# Substitutions in a nanobody against ribosomal protein bL17

The target was large ribosomal subunit protein bL17 from Chloroflexota.

Target sequence: MRHRREGYKLGRDKEQREALYRGLMISLIEHRKIKTTITKCKAIQPYIESLITLGRIDNPHNRRMALSRLASKDAMRALFAFAPEQFKDRSSGYTRITKLGPRIGDGAEMAIIELL

Starting nanobody, numbered sequentially along the chain: EVQLVESGGGVVQPGGSLRLSCAASGFKFSIWRMYWYRQAAGIERELIASISILGTATYVDSVKGRFTISRDNSENTMYLQMNSLRAEDTGLYYCAKPIDLSLSGLYPPSLGDLVWGQGTLVTVSS

Folding the sequences together gives this model.
Amino acid sequence: MRHRREGYKLGRDKEQREALYRGLMISLIEHRKIKTTITKCKAIQPYIESLITLGRIDNPHNRRMALSRLASKDAMRALFAFAPEQFKDRSSGYTRITKLGPRIGDGAEMAIIELL
Amino acid sequence: EVQLVESGGGVVQPGGSLRLSCAASGFKFSIWRMYWYRQAAGIERELIASISILGTATYVDSVKGRFTISRDNSENTMYLQMNSLRAEDTGLYYCAKPIDLSLSGLYPPSLGDLVWGQGTLVTVSS
């Protein structure tokens, strides 16, 4: 017996996941390092590194692309304020993930992702 | 040259208010998490508040609800509004920034990894 509509759950789960990842990236931009599960750290790492690559060169096109991905004007402005200066001597490897081990309660594997 | 200049300290009665300012120069203020510390006589400097590059504030329990940290990136200035002042709030108040952007995270760095202002004295007495 089927109680679930096809596409409905898949679309909502995808939207929720995308919103979660945007929030994590905004927090990482704001705080320079965040603590979350290793799975979430690994999931956002390629996206935040792509954003930093955009942020190294401040122009209207790159600002529009970063804003589209972040959905936050303040986070986009912060990215372009620090990335050209902080990462001027790098072309890759802008972040580091450090494993912390399982958390109390559910035992989820925790980690820190940080901007270098 | 990095400079942090605190002002606004003074003598007030218990229950009074003061607003401290920290004028920053020599660095790109808008990309740094900033801190207020205080130091009572004979003890180590203690963190009281911090503010992220997006304006998100954190406070220690002893000042929460009484103090408000804020920043104006266009003026390169951080503020501390202190209300309902108590005698135990007496001390030298410092603004601080990390020595390096990699240390500008959620947790404050060690005291030796901060750049300090000269401090402004706050005295709360009747």

All structures and outcomes here were predicted rather than measured, and real binding may differ.

## Round 1: L54F

We began with L54F, and predicted affinity rose. In the binder's CDR2 loop, Leu54 had rested against the target's helical residues Glu30 and Asp74. Phenylalanine kept both contacts and also reached the target's Ala75, so its broad ring probably covered this surface more fully. The variant became the running best.

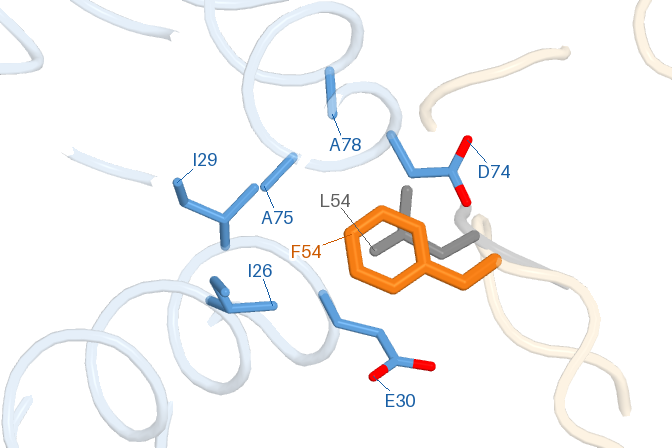
L54F, with the old side chain in gray, the new one in orange and target residues, including Glu30, Asp74 and Ala75, in blue. The close-ups each come from a single predicted structure, whose polar contacts are dashed; the description keeps to bonds found in a majority of the models.

## Round 2: I31M+R33L+L106K

With I31M+R33L+L106K, predicted affinity fell sharply. In the running best, the binder's Ile31 lay against the target's Ala81 and Phe82, while its Arg33 hydrogen-bonded to the target's His31 and its Leu106 grazed that same histidine. A leucine side chain at 33 could not have supplied the hydrogen bond. But the variant could not be placed reliably on the target, so no single substitution could be blamed, and all were dropped.

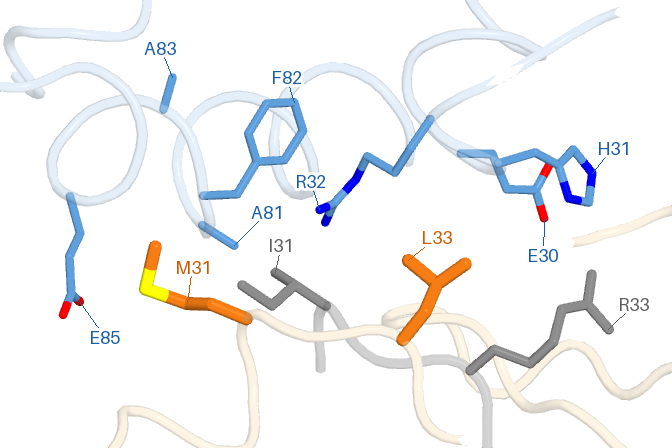
I31M and R33L near the target's His31, Arg32, Ala81 and Phe82.

## Round 3: I31V+F54L+L106G

Next came I31V+F54L+L106G, which was predicted to impair binding severely. Each substitution shrank a binder side chain: position 31 beside the target's Ala81 and Phe82, position 54 beside its Glu30, Asp74 and Ala75, and position 106 at the edge of its His31. The combined loss of nonpolar surface may have been too much, though there was no dependable model of the complex to show it. The running best stood.

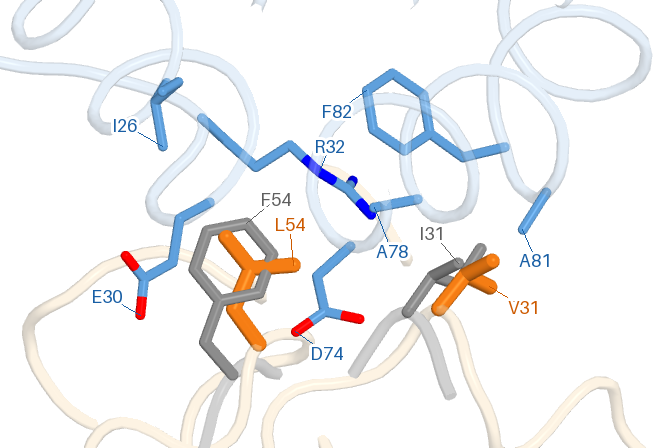
F54L and I31V with the target's Glu30, Asp74, Ala81 and Phe82.

## Round 4: S102R

The S102R variant was expected to be a stronger binder. Ser102, in the binder's CDR3, had only brushed the target's Arg32, whereas arginine settled against Leu116 at the end of the target chain. Arginine carries its charge on a long hydrocarbon stem, and that reach plausibly let it use a surface too distant for serine. Arg102 was carried forward.

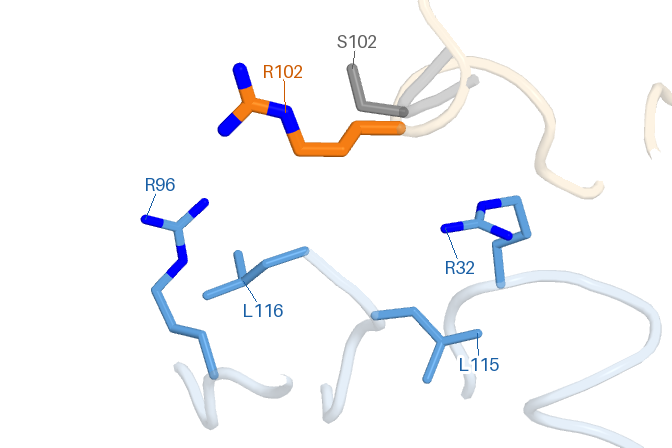
S102R among the target's Arg32, Arg96, Leu115 and Leu116.

## Round 5: I31L+I53N

Predicted affinity fell a long way with I31L+I53N, and the pair was discarded. The binder's Ile31 had met the target's Ala81 and Phe82, and its Ile53 had leaned on the target's Glu30. Leucine moved the branch point of one side chain, and asparagine made the other polar. Either could have spoiled a close fit, but the variant's position on the target was too uncertain to tell.

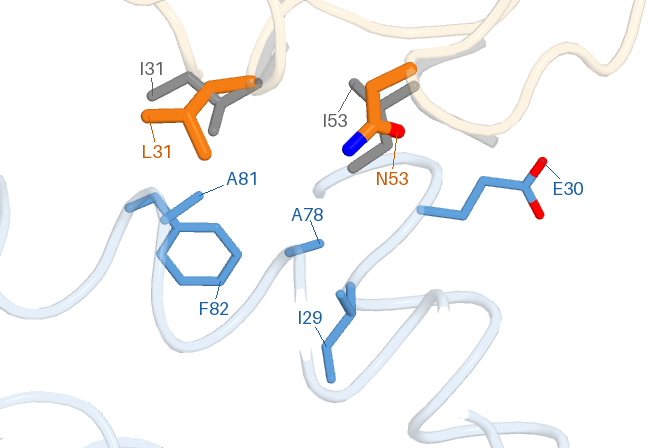
I31L+I53N laid onto the earlier design's pose, near the target's Glu30, Ala78, Ala81 and Phe82.

## Round 6: S52V+F54N+L101E

S52V+F54N+L101E was expected to make a much weaker binder. Valine lacked the hydroxyl with which the binder's Ser52 had hydrogen-bonded to the target's Glu30, and asparagine gave up the ring at 54. Glutamate put a charge in place of the binder's Leu101, which had nestled against the target's Arg32 and Gln86, its backbone bonded to that arginine. With no trustworthy arrangement of the complex, each remained only a possible cause. None was kept.

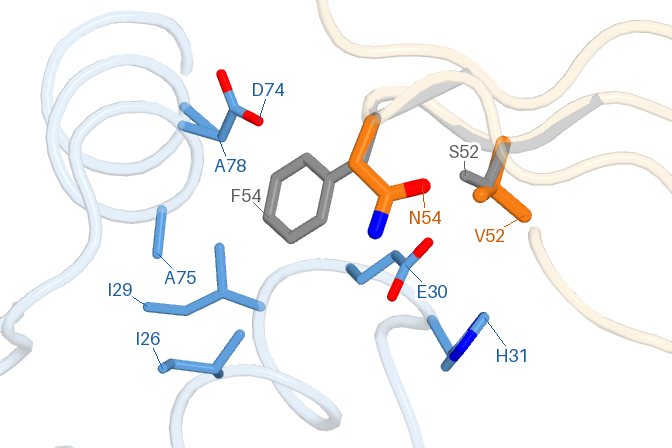
F54N and S52V laid onto the earlier design's pose, with the target's Glu30, His31, Asp74 and Ala75.

## Round 7: S52R+I53F+R102Y

The combination S52R+I53F+R102Y was predicted to impair binding greatly. The binder's Ser52 and Ile53 had both sat against the target's Glu30, and its Arg102 against the target's Leu116. Arginine can pair well with glutamate, but bulkier side chains at both 52 and 53 may have crowded the site. That remained a guess, since no convincing bound structure emerged, and the running best was unchanged.

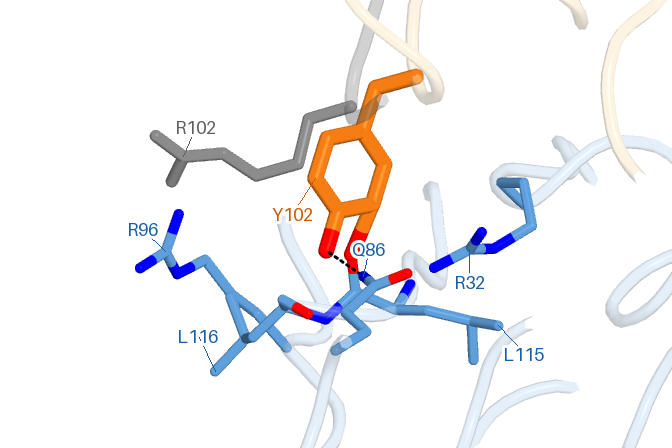
R102Y near the target's Arg32, Gln86 and Leu116.

## Round 8: T56R+P98A

With T56R+P98A, predicted affinity rose. The binder's Thr56 had hydrogen-bonded to the target's Glu30, and Arg56 formed a salt bridge there instead. Binder position 98 made no lasting target contact as proline or alanine, although farther along CDR3, Arg102 gained a salt bridge to the target's Glu114.

The charge pair at 56 offered the most direct explanation, but removing a proline could also have let the loop adjust. The two substitutions were never separated, and both entered the running best.

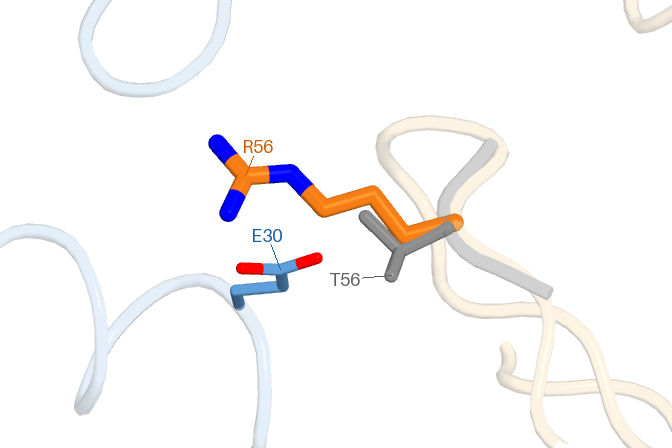
T56R beside the target's Glu30.

## Round 9: I31V

On its own, I31V left predicted affinity about level. The binder's Val31 met the target's Ala81 and Phe82 just as isoleucine had, suggesting that this patch did not need the extra carbon. It also made valine alone an unlikely cause of the fall in round 3. The running best retained Ile31.

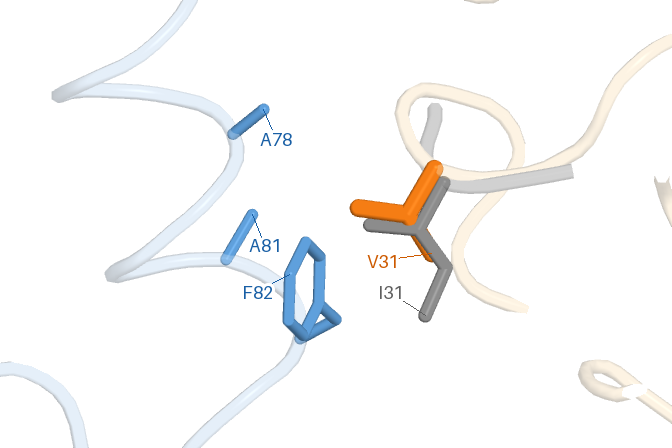
I31V with the target's Ala78, Ala81 and Phe82.

## Round 10: G112S

G112S was predicted neither to improve nor to impair binding appreciably. Neither glycine nor serine at this position in the binder's CDR3 stayed in touch with the target, so the added hydroxyl apparently had no partner across the interface. The substitution was not adopted.

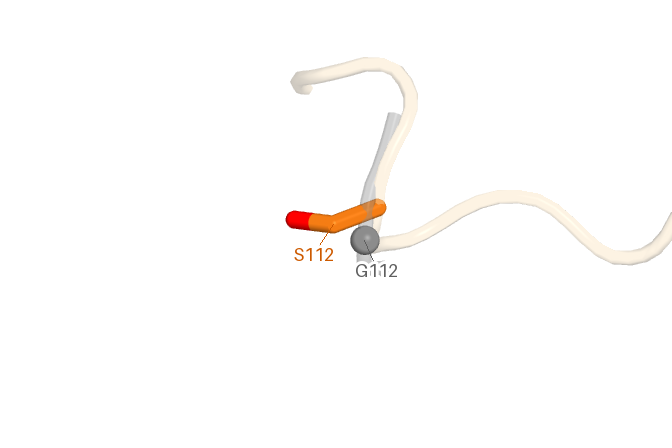
G112S, with no target residue close enough to be drawn.

## Round 11: S30R

The S30R variant was expected to bind about as well as the running best. In the binder's CDR1, Ser30 had skimmed the target's Ala81, and arginine made fuller contact with it. Meanwhile, however, the binder's Lys28 stopped resting against that same alanine. One contact seemed simply to have replaced another, and Ser30 stayed.

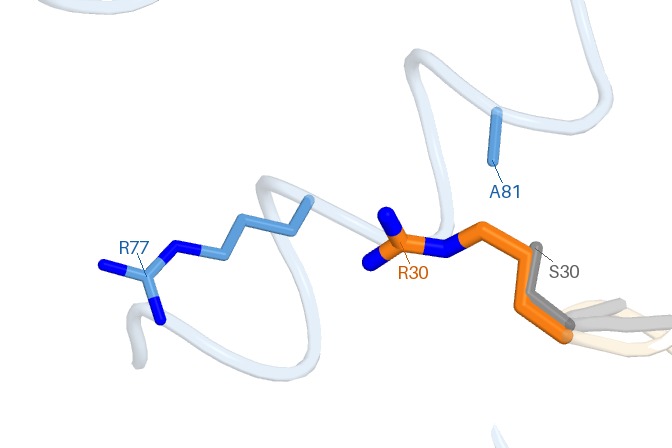
S30R near the target's Arg77 and Ala81.

## Round 12: R33D

Predicted affinity fell steeply with R33D. The binder's Arg33 had hydrogen-bonded to the target's His31; aspartate lost that bond and made only glancing contact with the target's Glu30, where like charges may have repelled. The binder's Leu101 also lost its backbone bond to the target's Arg32 and its contact with Gln86.

Hydrogen bonds did appear from the binder's Ile31 backbone to the target's Arg32, and from the binder's Arg56 to the target's His31, but evidently did not compensate. Arg33 was retained.

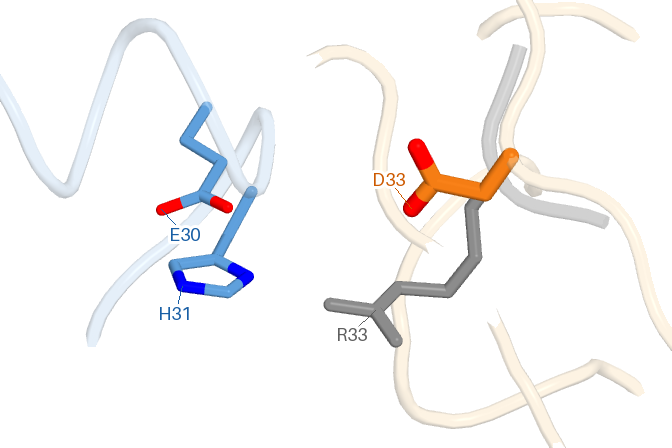
R33D beside the target's Glu30 and His31.

## Round 13: I31V+W32Y+S104A

I31V+W32Y+S104A was predicted to improve binding. The binder's Val31 stayed against the target's Ala81 and Phe82 and added a backbone hydrogen bond to the target's Arg32. Binder position 32 had no persistent target contact before or after. At 104, serine had lightly touched the target's His31 and Arg32, while alanine brushed only the arginine.

Other binder residues exchanged partners on the target: Phe54 traded Ile26 for Ala78, Leu101 traded its close fit against Arg32 for one against Glu85, and Leu106 moved from His31 to Lys33. This suggested a general resettling of the loops. Since I31V alone had been neutral, the gain probably needed at least one of the other substitutions, though the contacts did not reveal which. All three went forward.

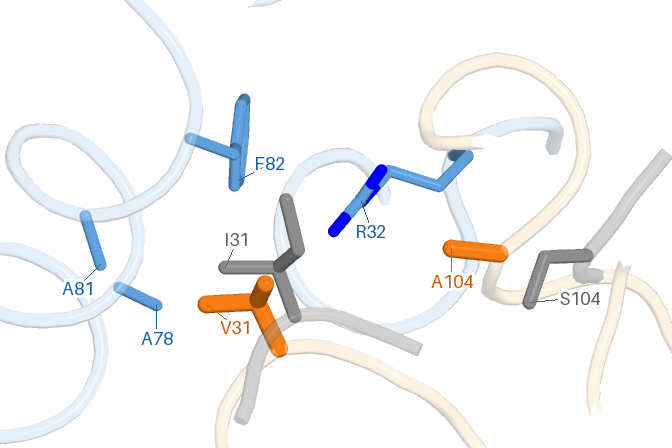
I31V and S104A with the target's Arg32, Ala78, Ala81 and Phe82.

## Round 14: R102S+G105F

A far weaker binder was expected from R102S+G105F. Returning binder position 102 to serine gave up the contact with the target's Leu116. The binder's Gly105 had lain just within reach of the target's Glu30, His31 and Arg32, and phenylalanine, for all its size, only grazed the latter two. The binder's Phe54 regained the target's Ile26, but its Leu101 lost the target's Glu85.

Undoing round 4 probably cost something, and a ring in place of glycine may have strained CDR3. Neither substitution was kept.

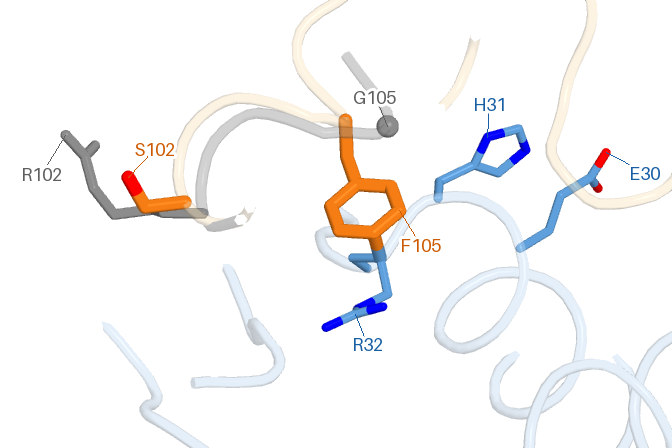
R102S+G105F, with the old binder laid onto the new pose, near the target's Glu30, His31 and Arg32.

## Round 15: G105K

With G105K, predicted affinity fell heavily. Where the binder's Gly105 had made only faint contacts, lysine lay against the target's Lys33 and formed a salt bridge with its Glu114. Yet the binder's Phe54, Leu101 and Leu106 lost their respective contacts with the target's Ala78, Glu85 and Lys33.

Glycine permits backbone shapes and close approaches that other residues resist. A need for that freedom or small size would fit both this round and the phenylalanine variant. Gly105 stayed.

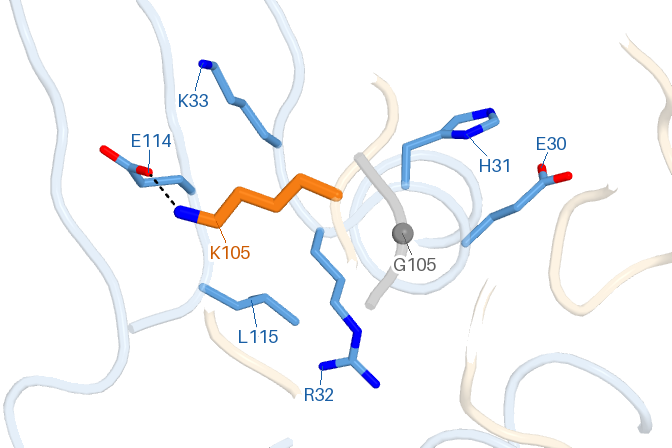
G105K among the target's His31, Arg32, Lys33 and Glu114.

## The resulting design

The best design overall came from round 13 and carried I31V+W32Y+L54F+T56R+P98A+S102R+S104A. It was expected to be a much stronger binder than the starting nanobody, and its interface was modelled with confidence.

Final sequence: EVQLVESGGGVVQPGGSLRLSCAASGFKFSVYRMYWYRQAAGIERELIASISIFGRATYVDSVKGRFTISRDNSENTMYLQMNSLRAEDTGLYYCAKAIDLRLAGLYPPSLGDLVWGQGTLVTVSS

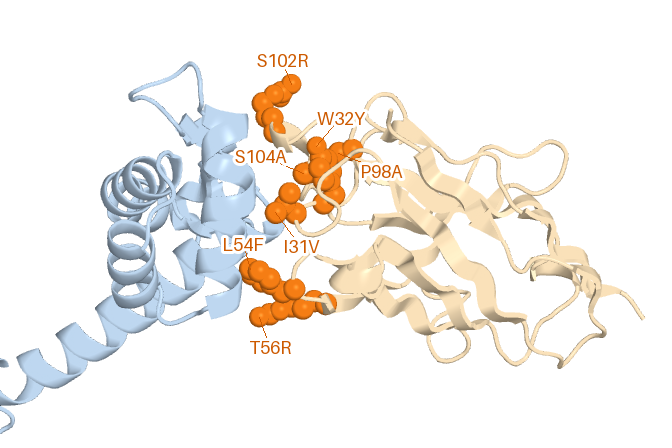
The whole final complex, with the target in pale blue, the binder in pale orange and the side chains that differ from the start as orange spheres.

## What this target wanted from a binder

The predictions favored a CDR2 gathered around the target's Glu30: a small hydrogen-bonding serine at 52, a nonpolar isoleucine at 53, a positive arginine at 56, and an aromatic ring at 54 that extended over the target's Asp74, Ala75 and Ala78. Support for 52 and 53 was less direct, because they changed only in combinations.

In CDR1, they favored valine or isoleucine at 31 against the target's Ala81 and Phe82, and arginine at 33 to bond with its His31. The binder's Lys28, never varied, bonded to the backbone of the target's Ala81. In CDR3, the favored design set Leu101 against the target's Glu85 and Gln86 with a backbone bond to its Arg32, a long Arg102 against its Leu116, and Leu106 against its Lys33.

The predictions argued against an acid at binder position 33, a large side chain in place of Gly105, and combinations that changed the size or polarity of Ser52 or Ile53. Even a new salt bridge was no guarantee of higher predicted affinity when contacts elsewhere in the interface were lost along with it.